# Fitting a minibinder to a tetratricopeptide repeat protein

How can a small helical protein cover a surface that is partly greasy and partly charged? The site on this tetratricopeptide repeat protein from Actinomycetes mixes leucines, alanines and aromatic rings with acids and bases. A binder has to bury the nonpolar parts without stranding a charge or crowding a helix.

The target sequence: MSTDEPTMADIAAAAQAGRDGRRAEARERLTSLWERLGPDGDPLDRVTVAHFLADLQDDAREELAWDERALAAVADLTDDRAQQEHAGLRVRGFLPSLHLNLADVHRRLGDEPAAREHLAAAEAASGDLPDGDYGDLVRSGLAHVRTALEAGSTDPLPTAP

The starting design, a 71-residue minibinder with three helices: MLSREEILEIIEKASNSDNPDVREDFFHFLMLMSSAKYSGSFDEDDDDDSDDDFDDKVARRLEEFHKKYLE

The predicted pose of the binder on its target:
């Protein structure tokens, strides 16, 4: 009876619904997947679900809560047992994007000290970002959040046209 | 251009791959696609007629991923 365990394919499919504009559906499906995974679920799956759920919130406080859950789930990825199962080397590459998300949401909530703290953490970990599109996107995000903080802006970041 | 069904099939194959490098590269791809809000200067020669250009980019990258790792 293995059909009850969520898979990364289930997670990605639910997230795709959100990218298609069906945000409420995506939130419901991802919340159900989070609950089915539980606290003992695969940490990589948990990080992924929480990260996508944060992106789907309309309320910044709910977004913050999910970003915090995503960061907490990374701690489970970094313990020795999880490192053996997931070739541990690559888990550090998730930290810059998770801290970037926290920096941005704290900035939008007006908590500038927390935003700066997470921005510094993301920048300190940025050496672990891979080359290529993902790493470049995170580096771009760090620059945009820094600029917005320097301007005192709590507005959403501008997006690519 | 991949259909929705083909895209879901690629996602299932990549996420269940026995090769941890494939799974991690796929995870980075998913994280890229969920982080578009940070791409404020991603494309300077933007055209105004593009309707689903971002979705086309996602589909193309999935096809490249499939070709690279899943044949």
């Amino acid at each position: 009876m293995s059909t009850d365990e969520p898979t990364m394919a289930d997670i990605a499919a639910a997230a795709q619904a959100g990218r298609d504009g069906r945000r409420a559906e995506a939130r419901e499906r991802l919340t159900s997947l989070w609950e089915r995974l539980g606290p003992d679920g695969d940490p990589l799956d948990r990080v992924t679900v929480a990260h996508f759920l944060a992106d789907l919130q309309d309320d910044a406080r709910e977004e913050l809560a999910w970003d915090e859950r995503a960061l907490a789930a990374v701690a489970d990825l970094t313990d020795d047992r999880a490192q053996q199962e997931h070739a541990g080397l690559r888990v550090r590459g998730f930290l810059p994007s998770l801290h970037l998300n926290l920096a941005d949401v704290h900035r939008r909530l007006g908590d500038e000290p927390a935003a700066r703290e997470h921005l510094a953490a993301a920048e300190a970990a940025s050496g672990d970002l891979p080359d290529g599109d993902y790493g470049d996107l995170v580096r771009s995000g760090l620059a945009h959040v820094r600029t917005a903080l320097e301007a005192g802006s709590t507005d959403p970041l501008p997006t690519a046209p | 251009m991949l259909s929705r069904e083909e895209i879901l099939e690629i996602i299932e194959k990549a996420s269940n791959s026995d090769n941890p490098d494939v799974r991690e590269d796929f995870f980075h791809f998913l994280m890229l696609m969920s982080s578009a809000k940070y791409s404020g200067s991603f494309d300077e020669d933007d055209d105004d007629d593009s309707d689903d250009d971002f979705d086309d980019k996602v589909a193309r990258r999935l096809e490249e991923f499939h070709k690279k790792y899943l044949e």

All structures and effects on binding here come from computational prediction, not from measurement. Each step edits the binder and is compared with the best design so far. Edits are dropped unless said to be kept, and target residues are always marked as such.

## Step 1

What do E12->L in helix 1 and Y38->M in the loop after helix 2 do? They are predicted to be damaging, and the complex can no longer be placed reliably. E12 lay against target A9, while Y38 packed among target L100, L137, G141 and L157 and hydrogen-bonded to target N101. Methionine has neither ring nor hydroxyl, making it the likelier cause.

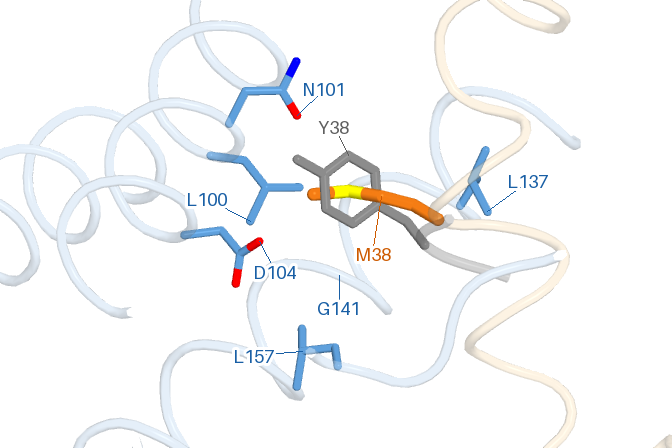
Y38->M near target L100, N101 and L137, with the old side chain gray, the new one orange and target residues blue. Dashes in these pictures mark polar contacts in a single prediction; the text counts only contacts that most of the models share.

## Step 2

How do F27->T in helix 2 and S39->W in the loop fare? The pair is predicted to be neutral. F27 touched target L44, T48 and F94, of which threonine retains only F94. Tryptophan reaches target A160, so a gain there may offset the lost packing, or neither change may matter much.

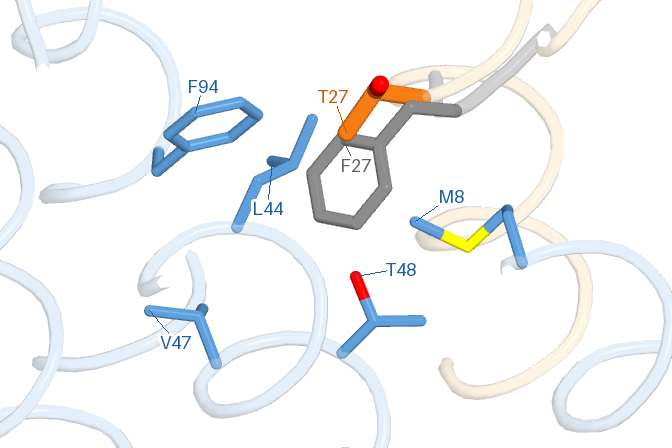
F27->T beside target L44, T48 and F94.

## Step 3

What follows from L32->F and S35->N, both in helix 2? The design is superior by the score, and both edits are kept. Like the leucine, F32 packs against target D133, Y134 and L137, and N35 stays on target L137. Larger side chains may fill this patch more fully, though the unchanged partners cannot show which edit matters.

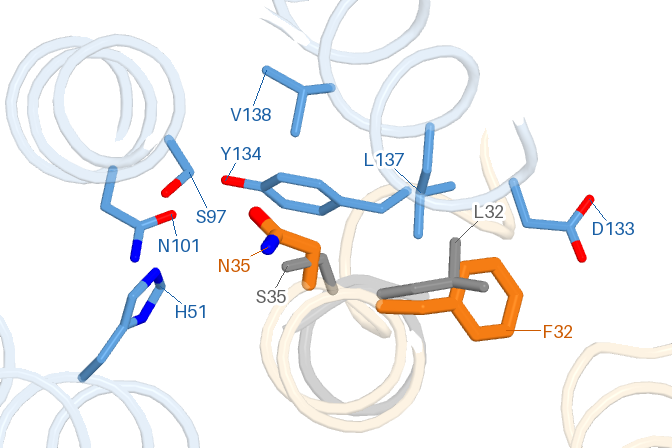
L32->F and S35->N with target D133, Y134 and L137.

## Step 4

Do I7->L in helix 1 and F54->Y in helix 3 make a difference? They are predicted to be harmful. I7 rested on target Q16, and F54 on target R19 and L137, but the replacements only graze those residues. Shifted branching and an added hydroxyl look like modest changes, yet either may loosen the fit.

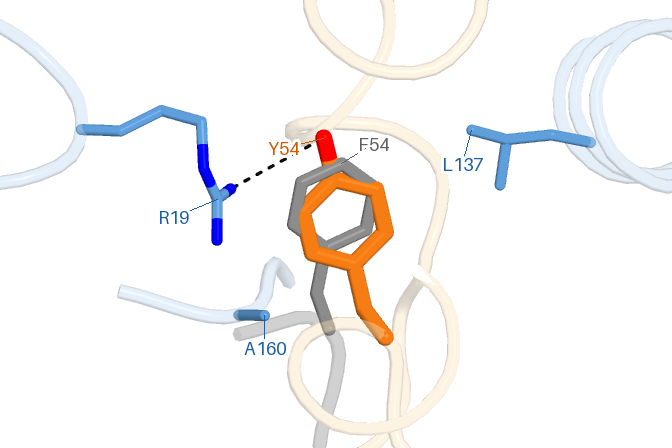
F54->Y near target R19 and L137.

## Step 5

What happens with L30->Y in helix 2 and S39->M in the loop? The prediction is severely deleterious, leaving no dependable binding arrangement. L30 sat among target M8, A12 and F52, whereas S39 hardly met the target. Since position 39 accepted tryptophan earlier, the probable trouble is a bulky, polar-tipped ring in a nonpolar space suited to leucine.

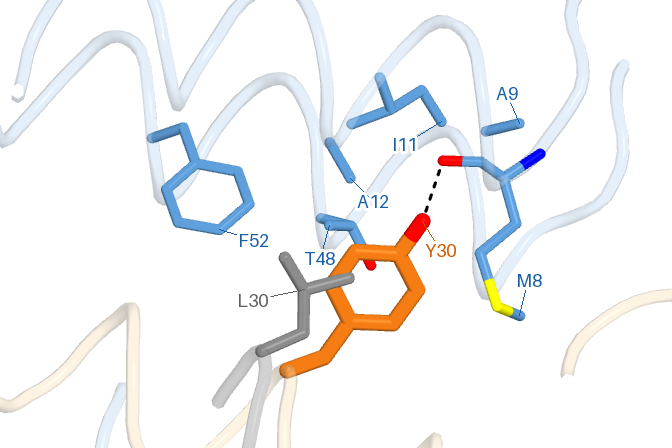
L30->Y among target M8, A12 and F52.

## Step 6

How does helix 2 respond to H28->E and S34->A? The combination is predicted to be beneficial and is carried forward. H28 packed on target P130, which glutamate merely brushes. Alanine retains serine's contacts with target H51 and F52. It favors a helix and brings no hydroxyl against those rings, which may explain the gain, although its effect is not isolated.

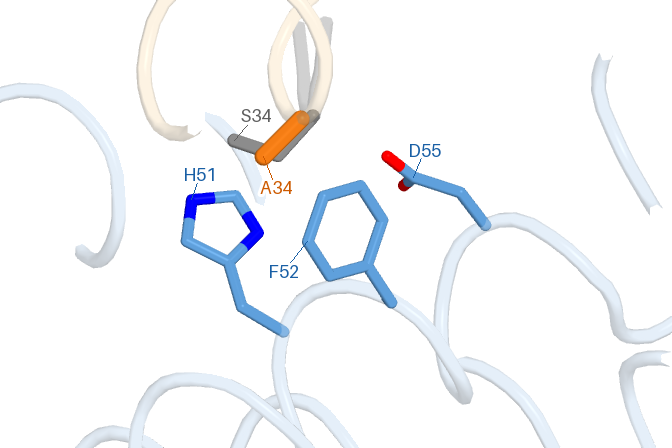
S34->A facing target H51 and F52.

## Step 7

What does the loop edit F42->S do alone? It is predicted to be tolerated. The phenylalanine lay on target L137 and S140, while serine only skims target P158. Binder K37 gains a backbone hydrogen bond to target T159, so the loop may compensate by resettling, and the ring appears dispensable.

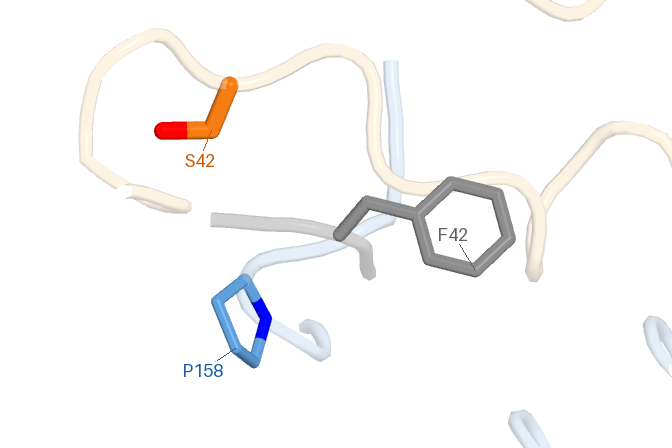
F42->S near target P158, with the old binder laid onto the new pose.

## Step 8

Where do R23->Q and A34->P, in helix 2, leave the design? It is far inferior by the score, with no credible docked structure. R23 had only glancing contact with the target, but A34 sat directly against target H51 and F52. Proline lacks the amide hydrogen that a helix needs, so it plausibly distorts this contact surface.

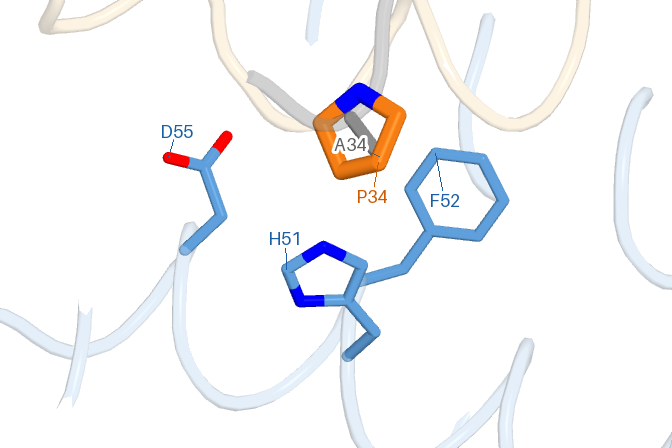
A34->P beside target H51 and F52.

## Step 9

What is the effect of I11->F in helix 1? This edit is predicted to be advantageous and joins the best design so far. Isoleucine covered target A9, A12 and Q16, and phenylalanine extends that coverage to target A13. The small alanines probably leave a shallow surface on which a broad ring can lie. As the only edit, it earns the credit.

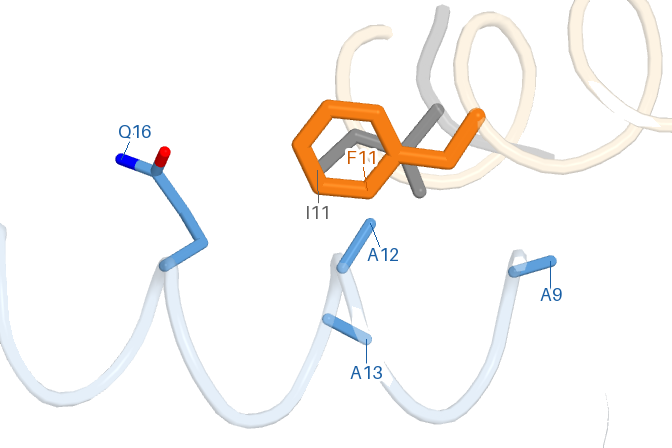
I11->F against target A9, A12, A13 and Q16.

## Step 10

How do E28->D and A34->L in helix 2 compare? Together they are predicted to be very harmful. The shorter aspartate loses target P130 and scarcely reaches target Y134, both now contacts of E28. Leucine still meets target H51 and F52, but may wedge the helix away where alanine fits closely. Either edit could be responsible.

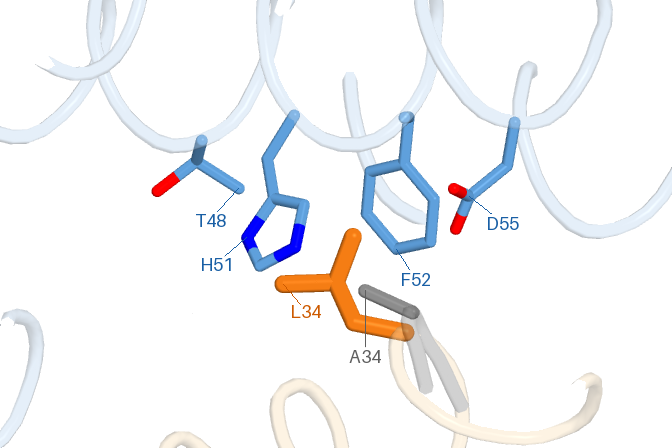
A34->L next to target H51 and F52.

## Step 11

What comes of F11->L in helix 1 with F32->R in helix 2? The predicted damage is large. Leucine retains only target A12 from the patch that F11 covered. Arginine forms a salt bridge with target D133 but gives up target L137, while binder K57 loses its own bridge to that aspartate. The exchanged ion pair apparently cannot repay the lost nonpolar packing.

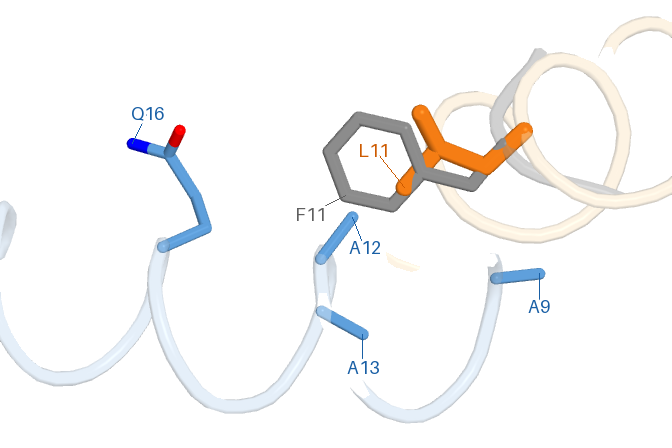
F11->L over target A9, A12, A13 and Q16.

## Step 12

What about E28->F in helix 2 and S39->P in the loop? The result is inferior by the score. F28 adds target G93 and F94 to glutamate's partners, and proline, unlike serine, packs on target H144, L157 and T159. These gains do not explain the decline. Binder K37 does lose its salt bridge to target D55, perhaps because proline reshapes the loop.

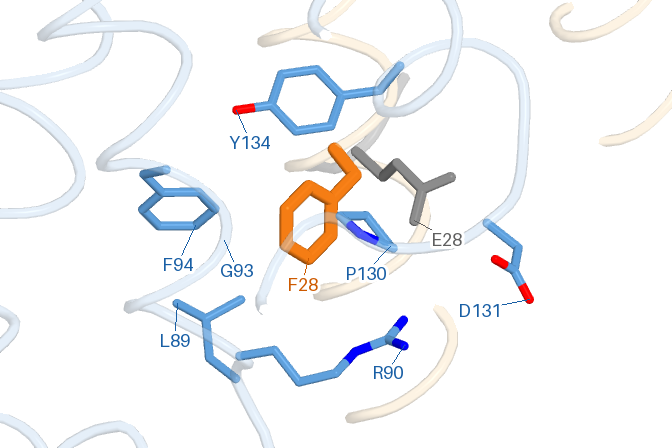
E28->F near target G93, F94, P130 and Y134.

## Step 13

How do F27->I in helix 2 and K57->R in helix 3 perform? They are predicted to be harmless, though no improvement. Isoleucine keeps the ring's contacts with target M8, L44 and F94, and arginine preserves lysine's salt bridge to target D133. Each replacement seems to supply the same chemistry as before.

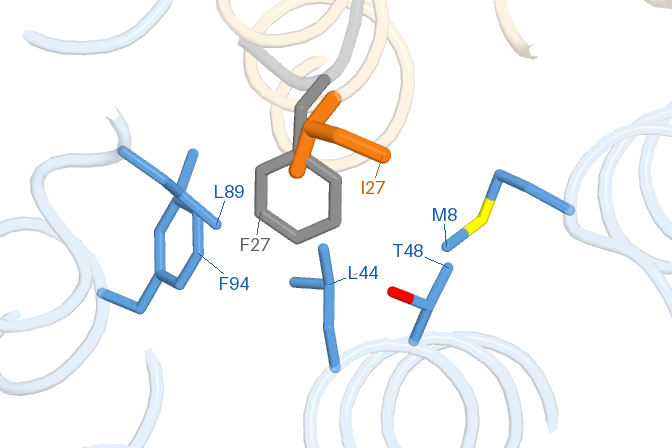
F27->I among target M8, L44 and F94.

## Step 14

What results from S39->I in the loop and D55->W in helix 3? A strongly deleterious effect is predicted. Isoleucine packs on target L137, which serine only brushed. Tryptophan lies against target R19 but cannot replace the salt bridge that binder D55 made there, and binder K57 loses its bridge to target D133. Lost charge pairing is a reasonable explanation.

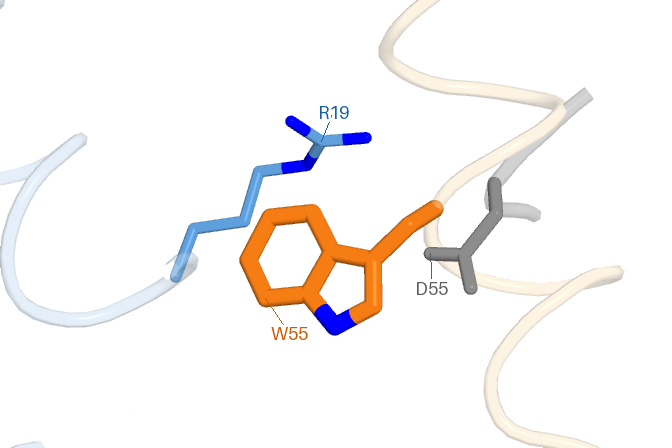
D55->W beside target R19.

## Step 15

Do E12->R in helix 1 and D43->P in the loop shift anything? By the score, the design is essentially level. Arginine touches target A9 as glutamate did, suggesting that the contact does not depend on charge. Neither residue at position 43 engages the target consistently. The bridge from binder K57 to target D133 disappears again, so that loss alone seems affordable.

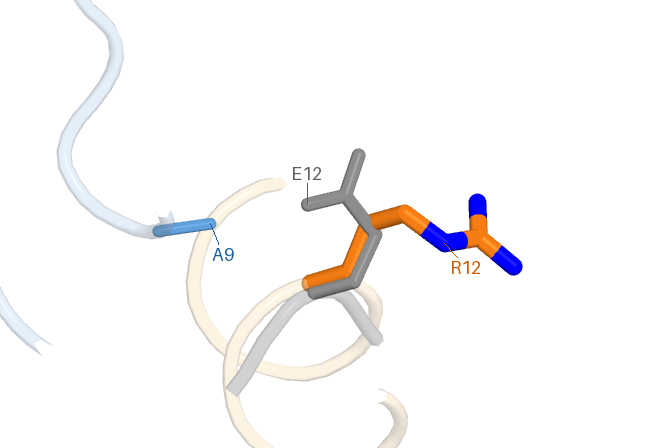
E12->R next to target A9.

## Step 16

What do F27->Y in helix 2 and K37->L in the loop bring? They are predicted to be damaging, and the binder shifts on the target. Tyrosine trades target F94 for a hydrogen bond to target D45. Leucine forfeits lysine's salt bridges with target D55 and E63, and binder Y38 loses its bond to target N101. Position 27 accepted other replacements, which points toward the lost lysine without clearing the tyrosine.

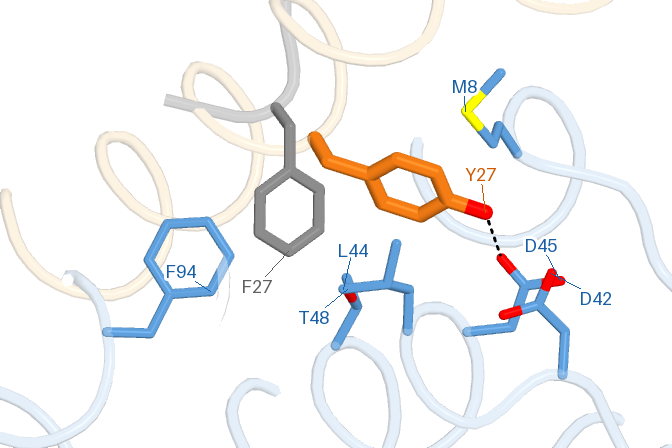
F27->Y with target M8, L44, D45 and F94.

## Step 17

How do F42->E in the loop and D55->E in helix 3 turn out? The pair is predicted to be helpful, and both are kept. F42 by now only grazed target S140, whereas glutamate hydrogen-bonds to target H144 and packs on target P158. Binder G40 gains a backbone hydrogen bond with target T159, and E55 maintains the bridge to target R19. A better-secured loop may be the reason, though the longer acid could contribute.

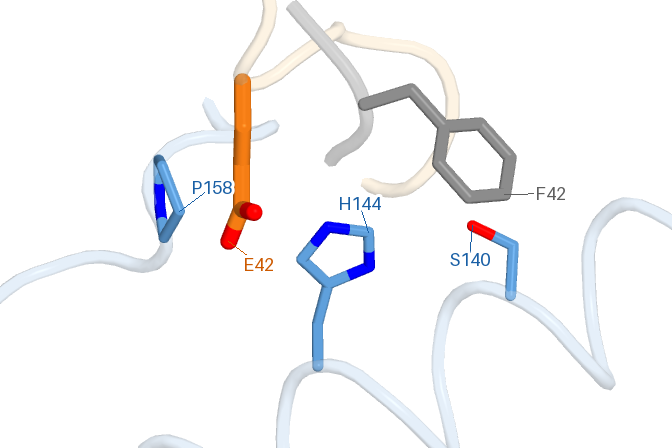
F42->E near target S140, H144 and P158.

## Step 18

What changes with S39->A in the loop and D45->L in helix 3? The predicted effect is neutral. Alanine, like serine, makes only faint contact with target L137 and T159, and position 45 has no lasting partner before or after. Neither side chain appears to contribute much to the interface.

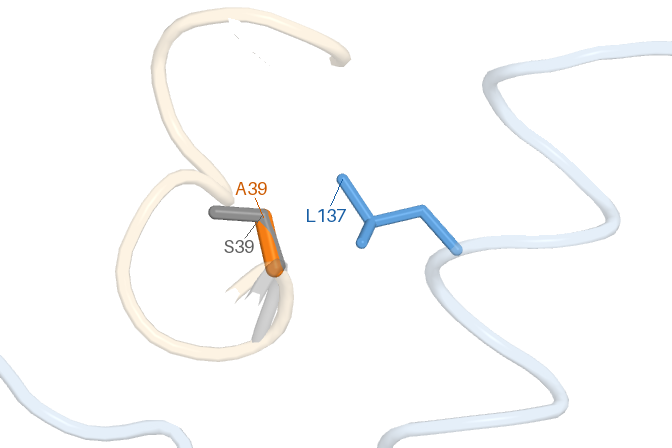
S39->A near target L137.

## Step 19

How do M31->Q in helix 2 and S41->L in the loop fare? Both together are predicted to be tolerated, without gain. Glutamine gives up methionine's packing on target T48 and F94, keeps target Y134 and hydrogen-bonds to target H51. Leucine reaches target H144 and L157, where serine only skimmed target P158. Gains and losses may simply cancel.

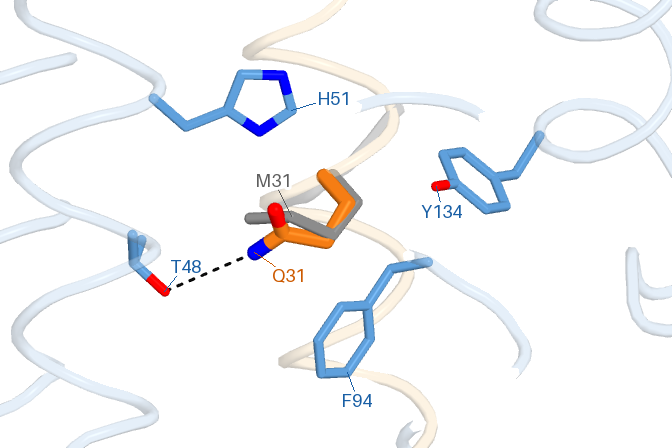
M31->Q among target T48, H51, F94 and Y134.

## What the predictions favor

The best design overall comes from step 17 and carries I11->F, H28->E, L32->F, S34->A, S35->N, F42->E and D55->E. It is far superior to the start by the score, and its interface is modelled with confidence.

The final sequence: MLSREEILEIFEKASNSDNPDVREDFFEFLMFMANAKYSGSEDEDDDDDSDDDFEDKVARRLEEFHKKYLE

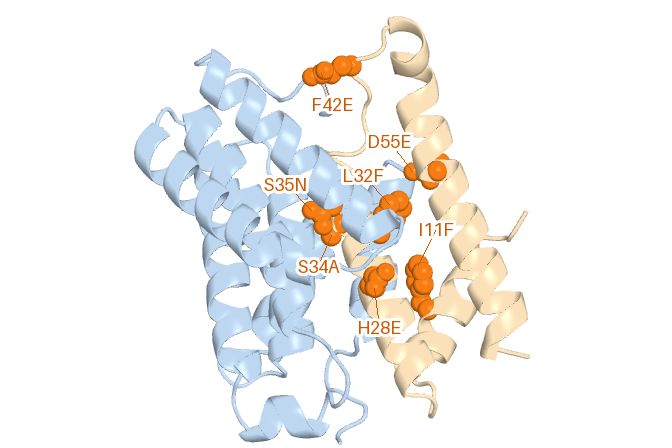
The whole final complex, with the target pale blue, the binder pale orange and side chains that differ from the start as orange spheres.

The predictions favor nonpolar side chains sized to each patch. The clearest case is phenylalanine at binder position 11, over target A12 and A13. Evidence from paired edits also supports leucine at 30 against target M8 and A12, phenylalanine at 32 on target Y134 and L137, and a small alanine at 34 facing target H51 and F52. Tyrosine at 38 offers both packing and a hydrogen bond to target N101.

Around this core, the favored binder has lysine at 37 for target D55 and E63, an acid at 55 for target R19, and glutamate at 42 for target H144. Glutamate at 28 and asparagine at 35 accompany predicted gains, with less certain roles. Positions 27, 31, 41, 43, 45 and 57 accept at least some substitution.

The changes to avoid, according to these predictions, are proline or bulk at 34, tyrosine at 30, loss of the rings at 11, 32 or 38, and hydrophobic replacements for the charges at 37 and 55. Added contacts alone do not ensure a better predicted binder.